# Design review of a nanobody against a CsbD-like protein

The site on this CsbD-like domain-containing protein from Pirellulaceae posed a problem of mixed chemistry. Its largely helical surface set methionines and isoleucines among acidic and basic side chains, so a binder had to cover nonpolar patches while accommodating charges of both signs.

Target sequence: MNWKQVKRQWPAVQNGIKRTWGKIDEMDLKMIHGERESFIRILAQRYHYTEAVAETKVDQFVACLQPDNESHQLPSWVSQRLQRCWDHVHFTSRR

Starting nanobody: DVQLQASGGGSVQAGGSLRLSCVASQNISSFYGMGWYRQVPGSQRERVALIHKDRSAVAGSVEGRFTISRDNAKNSIYLQMNNLKPEDSAVYYCRAWRGRDYWGQGTQVTVSS

Structure prediction before any mutation:
């Protein structure tokens, strides 16, 4: 996804955020409100990341997201790439 | 360094209202965010309300009753607390974040039934 799509699809993106970062709650999501800079700062604050590390994690997470207009079943090579992307995000966000 | 002074606490009966103020020693637009937290003895501080620029949020337990606001000209944030309940009794702290945390001294709120 890009950040224009993130803002447009913010309710669905919130579910992905909650699954990826358990410390992010509903108050944090309201403060992010689909904005890149807010997401970086809130993630850095809640997880004690540097802003540089938080920026990397946010951009990687958004890059892994699929738009709603691509919700139909994807080819297997696309699904494998998305799974690997998701595993990378989960690993780095926990560390 | 940054100093935060919280005030406006007091005693009130259930259903009453209070307005907390937090004055910062620096321009509050320079912070990445500010908010109100509360703590009862023996518990961890919990988040009550957050504010940054034109966005704000409150905890679910106080939604519809508490409102956070700011006044940049006075370097202040406020917490308007309406329909107060005994479970809202706590020491309320203001917080500002800019790379590190800054905390106020706290102000006691006591709600009697």
């Amino acid at each position: 996804m890009n950040w224009k799509q993130v803002k447009r699809q913010w309710p669905a993106v919130q579910n992905g955020i909650k699954r990826t970062w358990g410390k992010i709650d509903e108050m944090d999501l309201k403060m992010i409100h689909g904005e890149r800079e807010s997401f970086i700062r809130i993630l850095a604050q809640r997880y004690h990341y540097t802003e540089a590390v938080a920026e990397t994690k946010v951009d990687q997470f958004v890059a892994c997201l699929q738009p709603d207009n691509e919700s139909h079943q994807l080819p297997s090579w696309v699904s494998q790439r998305l799974q690997r992307c998701w595993d990378h995000v989960h690993f780095t966000s926990r560390r | 360094d940054v100093q935060l002074q919280a005030s406006g606490g007091g005693s009130v009966q259930a259903g009453g209202s209070l307005r907390l103020s937090c004055v910062a020693s620096q321009n509050i637009s320079s912070f990445y965010g500010m908010g109100w937290y509360r703590q009862v003895p023996g518990s961890q501080r919990e988040r009550v309300a957050l504010i940054h620029k034109d966005r704000s949020a409150v905890a679910g337990s106080v939604e519809g009753r508490f409102t956070i606001s700011r006044d940049n000209a006075k370097n202040s944030i406020y917490l308007q607390m309406n329909n107060l309940k005994p479970e809202d009794s706590a020491v309320y702290y203001c917080r500002a974040w800019r790379g590190r945390d800054y905390w106020g001294q706290g102000t006691q709120v006591t709600v009697s039934s």

All structures and outcomes here were predicted computationally, and none was tested by experiment. Residues are numbered sequentially along each chain, without an antibody scheme, and belong to the nanobody unless marked as the target's.

In the starting design, the first incumbent, framework R47 formed salt bridges with target D25 and D28, and E63 with target K30. CDR2 covered target M27 and M31, while CDR1 and CDR3 met target R41 and Q45, respectively.

1. The mutation R98Y replaced a CDR3 arginine that had no stable contact with the target. Predicted affinity fell, and the starting design stayed. The variant could not be placed reliably, so no contacts explained the loss.

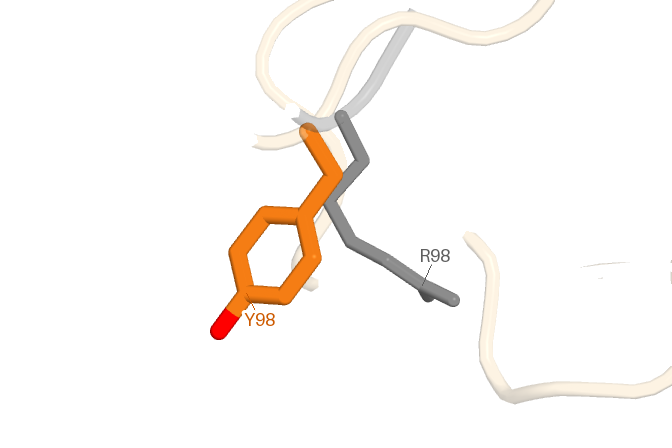
R98Y, with no target residue near enough to draw; close-ups show the old side chain in gray, the new in orange and target residues in blue. Dashes in these pictures mark polar contacts in a single prediction; the text counts only contacts that most of the models share.

2. This step combined G33L in CDR1, S56A in CDR2 and W97F in CDR3. G33 had made no lasting contact, S56 had grazed target M31, and W97 had rested on target Q45. Predicted affinity rose sharply, and all three mutations entered the incumbent. L33 packed against target R41, I42 and Q45, and F97 against target R41, A44 and Q45, while A56 remained marginal. Hydrogen bonds appeared from the F31 backbone to target R41 and from H52 to target S38. Better nonpolar coverage of this helix probably helped, although no mutation was isolated.

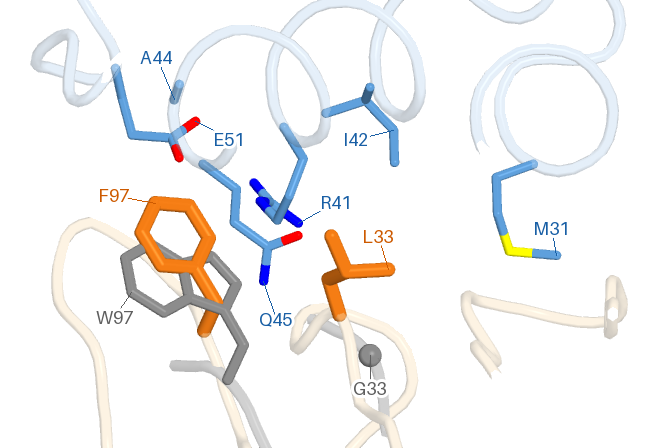
W97F and G33L beside target R41, I42, A44 and Q45.

3. I51F, K53R and A56V all altered CDR2. I51 and A56 had only brushed target M31, whereas K53 had formed a salt bridge with target E37. The variant came out far behind in the prediction and was dropped. Its binding position was uncertain; the larger side chains may together have distorted the loop.

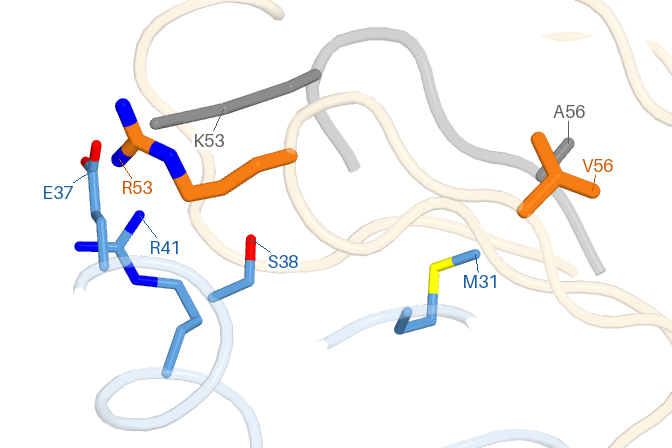
K53R and A56V overlaid on the incumbent's pose, near target M31, E37, S38 and R41.

4. A57K in CDR2 accompanied F97M and R98M. A57 had touched target K30, F97 had covered target R41, A44 and Q45, and R98 had sat near the like charge of target R41. The modelled interaction became much weaker, and the incumbent stood. No dependable pose emerged. Losing the aromatic ring and placing lysine beside lysine were both plausible causes.

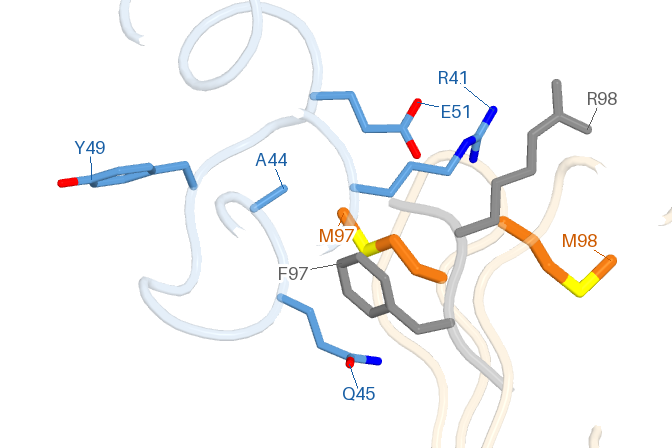
F97M and R98M with target R41, A44, Q45 and E51.

5. L50I in CDR2 was paired with R95A in CDR3. L50 had lain against target M27 and M31, and R95 against target Q45. Predicted affinity decreased steeply, so neither was kept. I50 still met both methionines, but A95 lost its hold, and F31, L33 and H52 also lost contacts. This pointed to the shortened residue 95 without proving it responsible.

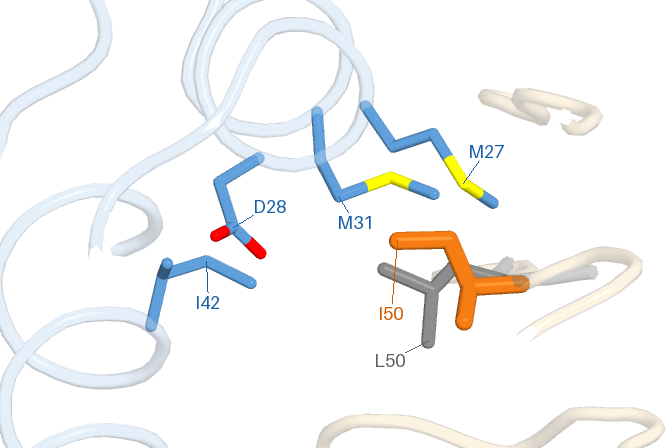
L50I among target M27, D28, M31 and I42.

6. Next came F31Y in CDR1 and R55K in CDR2. F31 had made a backbone hydrogen bond to target R41; R55 had touched target M31, H33 and E35 and hydrogen-bonded to target S38 and the M31 backbone. The pair was predicted to be neutral and was not adopted. Y31 preserved its backbone bond, while K55 kept only packing with target M31 and H33, suggesting that the arginine's hydrogen bonds were dispensable.

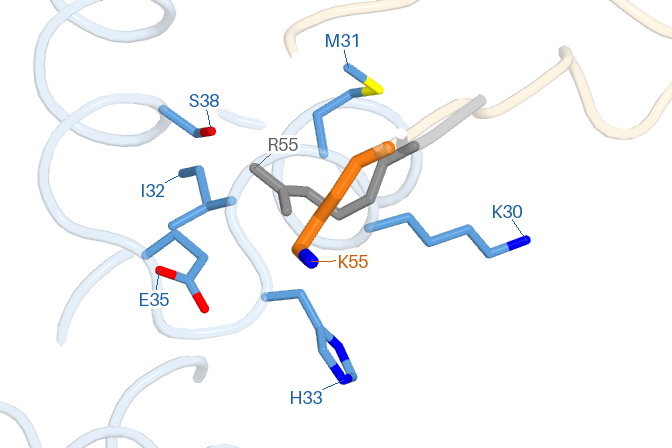
R55K near target M31, H33, E35 and S38.

7. I51F was tried alone, at a position that had scarcely reached target M31. It was predicted to be deleterious, and I51 stayed. F51 made no better contact. K53 and R55 gained salt bridges to target E35, but F31 and L33 lost their contacts with target R41, so the ring may have shifted the interface indirectly.

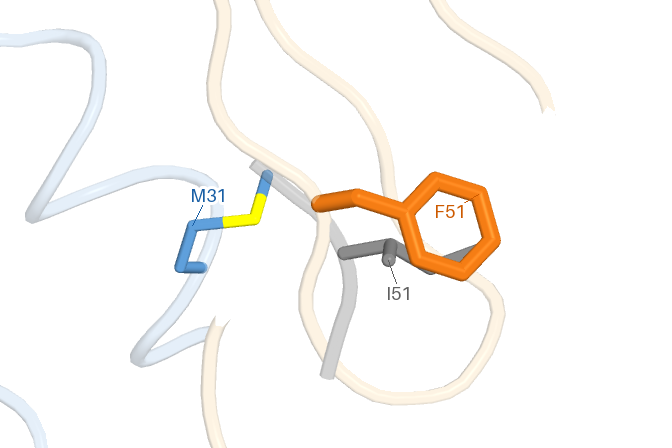
I51F beside target M31.

8. F31S removed the ring from a residue that had engaged target R41 through a backbone hydrogen bond. Predicted affinity increased, making this the incumbent. S31 retained the bond, and A57 regained packing against target M31. The ring was apparently unnecessary, though the contacts did not clearly explain the gain.

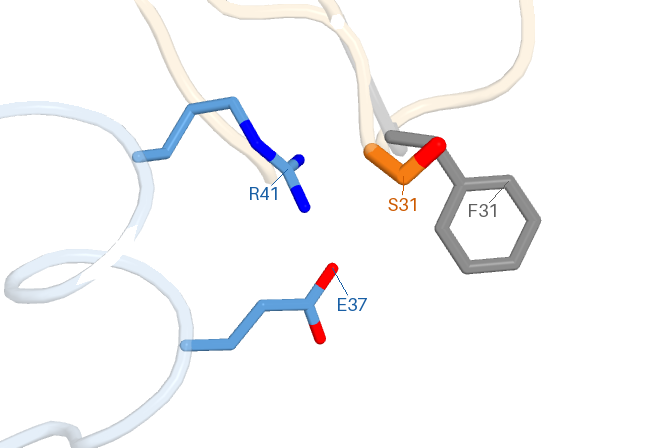
F31S with target E37 and R41.

9. S31D and R55E were combined with H52L in CDR2. S31 had bonded to target R41, and R55 to target M31 and S38. H52 had packed against target E37, S38 and R41, hydrogen-bonding to the latter two. Predicted affinity hardly moved, and the incumbent remained. D31 kept the backbone bond despite approaching acidic target E37, L52 touched target S38 and R41, and E55 touched target M31 and H33. The E63 salt bridge disappeared as well, so several polar contacts seemed expendable, unless opposing effects cancelled.

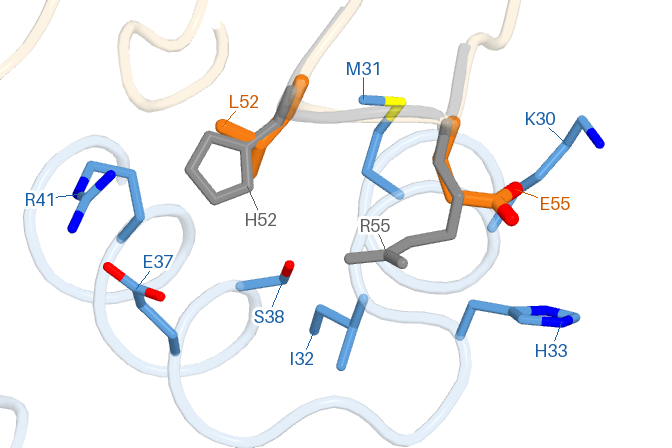
R55E and H52L near target M31, H33, E37, S38 and R41.

10. R55N shortened the residue that had contacted target M31, E35 and S38. The modelled interaction was about as strong as before, and R55 was retained. N55 kept the packing and backbone hydrogen bond with target M31, again suggesting that this position needed no positive charge.

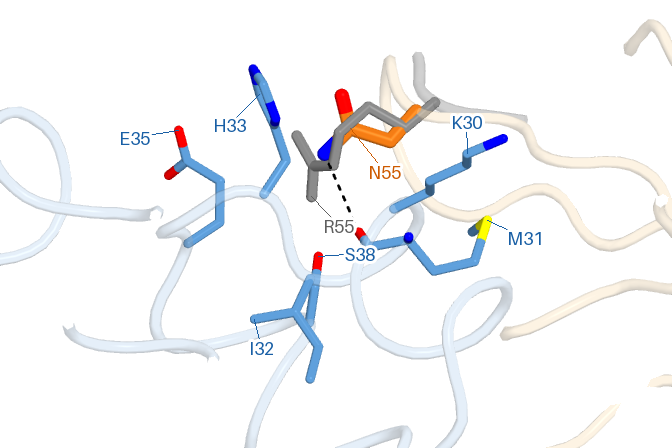
R55N beside target M31, H33, E35 and S38.

11. S31Q and L33A came with D101Y in CDR3. S31 had bonded to target R41, L33 had covered target R41, I42 and Q45, and D101 had skimmed target Q45. Predicted affinity fell heavily, and the variant was discarded. Y101 gained packing and a hydrogen bond with target Q45, but Q31 and A33 made no stable contacts, and H52 withdrew from target E37 and S38. Loss of the leucine was a likely contributor, though this step did not separate it.

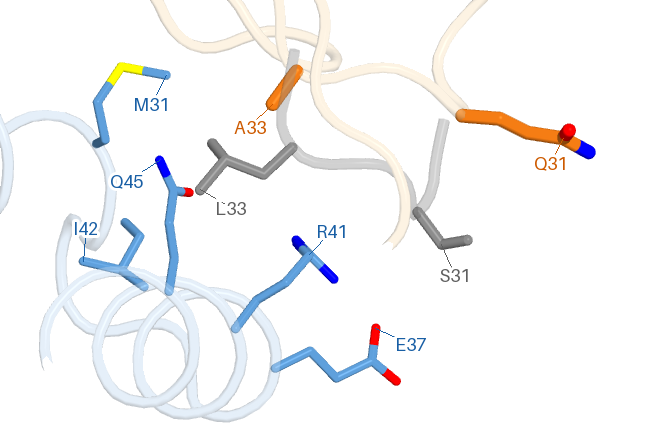
L33A and S31Q with target E37, R41, I42 and Q45.

12. L50I returned with G99R in CDR3. L50 had covered target M27 and M31, and G99 had just reached target E51. The variant came out level in the prediction and was not carried forward. I50 held both methionines, and R99 stayed peripheral. The apparent tolerance of isoleucine strengthened the case against R95A in step 5.

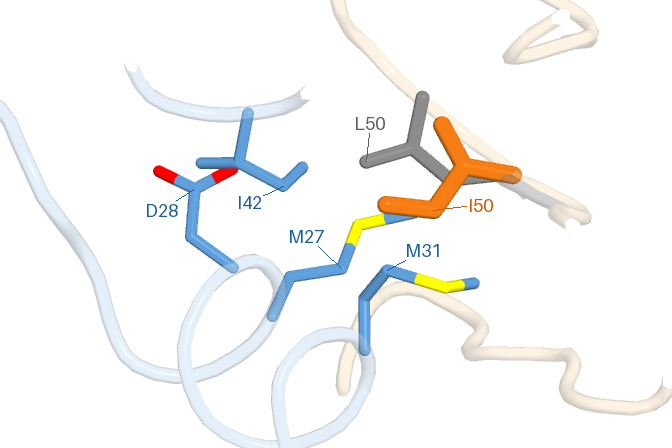
L50I against target M27, D28, M31 and I42.

13. L33S alone replaced the leucine lying across target R41, I42 and Q45. It was predicted to be strongly deleterious, leaving L33 in place. S33 hydrogen-bonded to target Q45 but lost the packing, and H52 and K53 lost packing too. A small polar group apparently could not replace the nonpolar bulk.

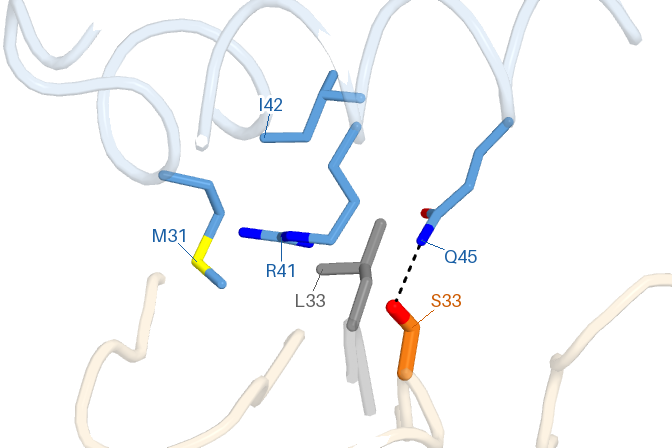
L33S near target M31, R41, I42 and Q45.

14. H52F was paired with R98Y. H52 had contacted target E37, S38 and R41, partly through hydrogen bonds, and R98 had pressed against the like-charged target R41. The modelled interaction got stronger, and both mutations joined the incumbent. F52 kept the packing without the hydrogen bonds, while Y98 lay against target R41 and E51. Nonpolar coverage and relief of repulsion could each have helped, but R98Y alone had hurt in step 1, so any benefit from it probably depended on context.

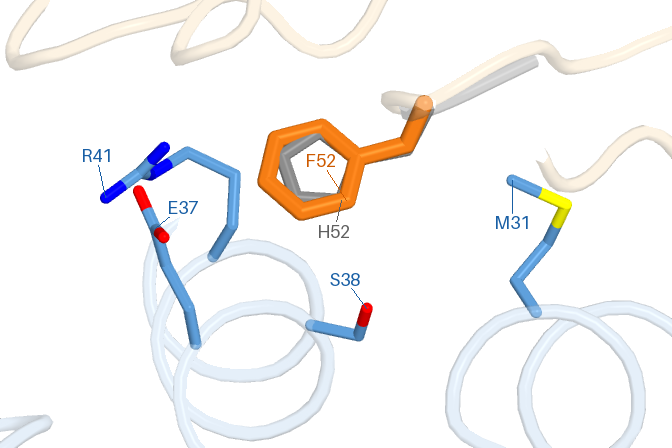
H52F with target M31, E37, S38 and R41.

15. This step made L50I, Y98R and G99E. L50 had met target M27 and M31, Y98 had met target R41 and E51, and G99 had grazed target E51. Predicted affinity was essentially unchanged, so the incumbent held. I50 packed as before. R98 formed a salt bridge with target E51, perhaps offset by repulsion between R98 and target R41 and between E99 and target E51. Tyrosine at 98 thus seemed optional.

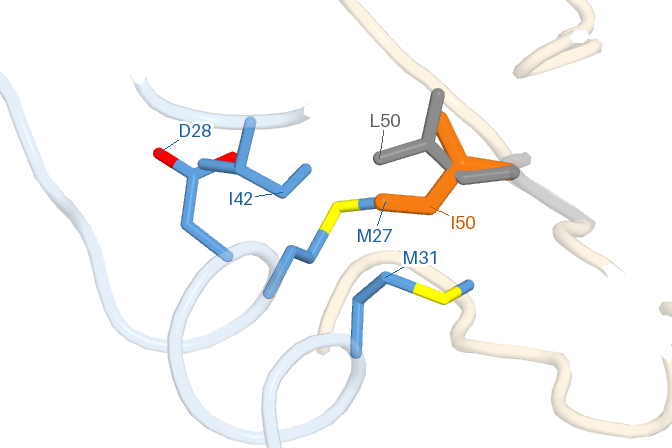
L50I with target M27, D28, M31 and I42.

16. K53W, R95V and Y98V were made together. K53 had paired with target E37, R95 had rested on target Q45, and Y98 had touched target R41 and E51. The variant came out behind in the prediction and was set aside. W53 only brushed target S38, and neither valine held a contact. The lost interactions probably accounted for the decline, in unknown shares.

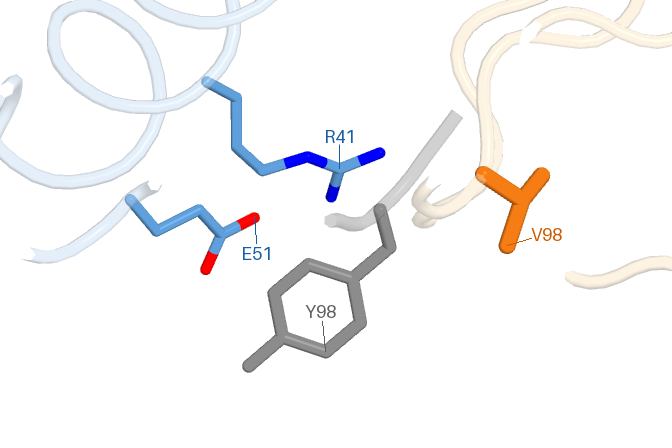
Y98V near target R41 and E51.

The best design was the incumbent from step 14, carrying F31S, G33L, H52F, S56A, W97F and R98Y. Its predicted affinity was far above that of the start, and its interface was modelled with confidence.

Final nanobody: DVQLQASGGGSVQAGGSLRLSCVASQNISSSYLMGWYRQVPGSQRERVALIFKDRAAVAGSVEGRFTISRDNAKNSIYLQMNNLKPEDSAVYYCRAFYGRDYWGQGTQVTVSS

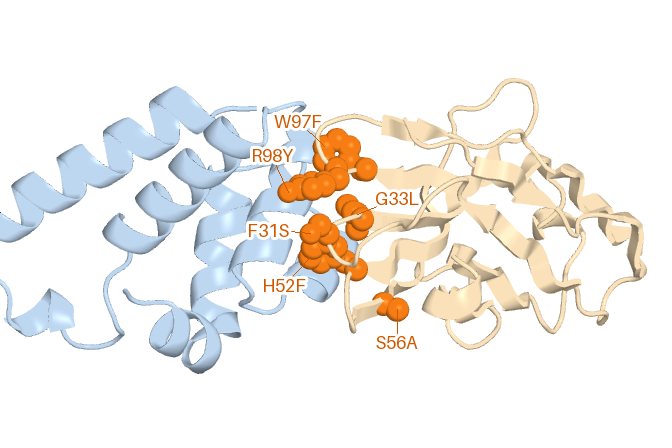
The final complex, with the target in pale blue, the nanobody in pale orange and side chains that differ from the start as orange spheres.

Overall, the predictions favored nonpolar coverage of the target helix bearing R41, I42, A44 and Q45. The clearest support was for leucine at 33; phenylalanines at 52 and 97 were favored only as parts of combinations. A long side chain at 95 reaching target Q45 also appeared useful, and serine suited the backbone contact at 31. Leucine or isoleucine at 50 covered target M27 and M31. R47, K53 and E63 supplied complementary charges, though none was tested alone, while position 55 tolerated varied polar residues and 98 depended on its surroundings. The predictions argued against a small residue at 33, phenylalanine at 51 and, less directly, shortening R95 or removing the ring at 97.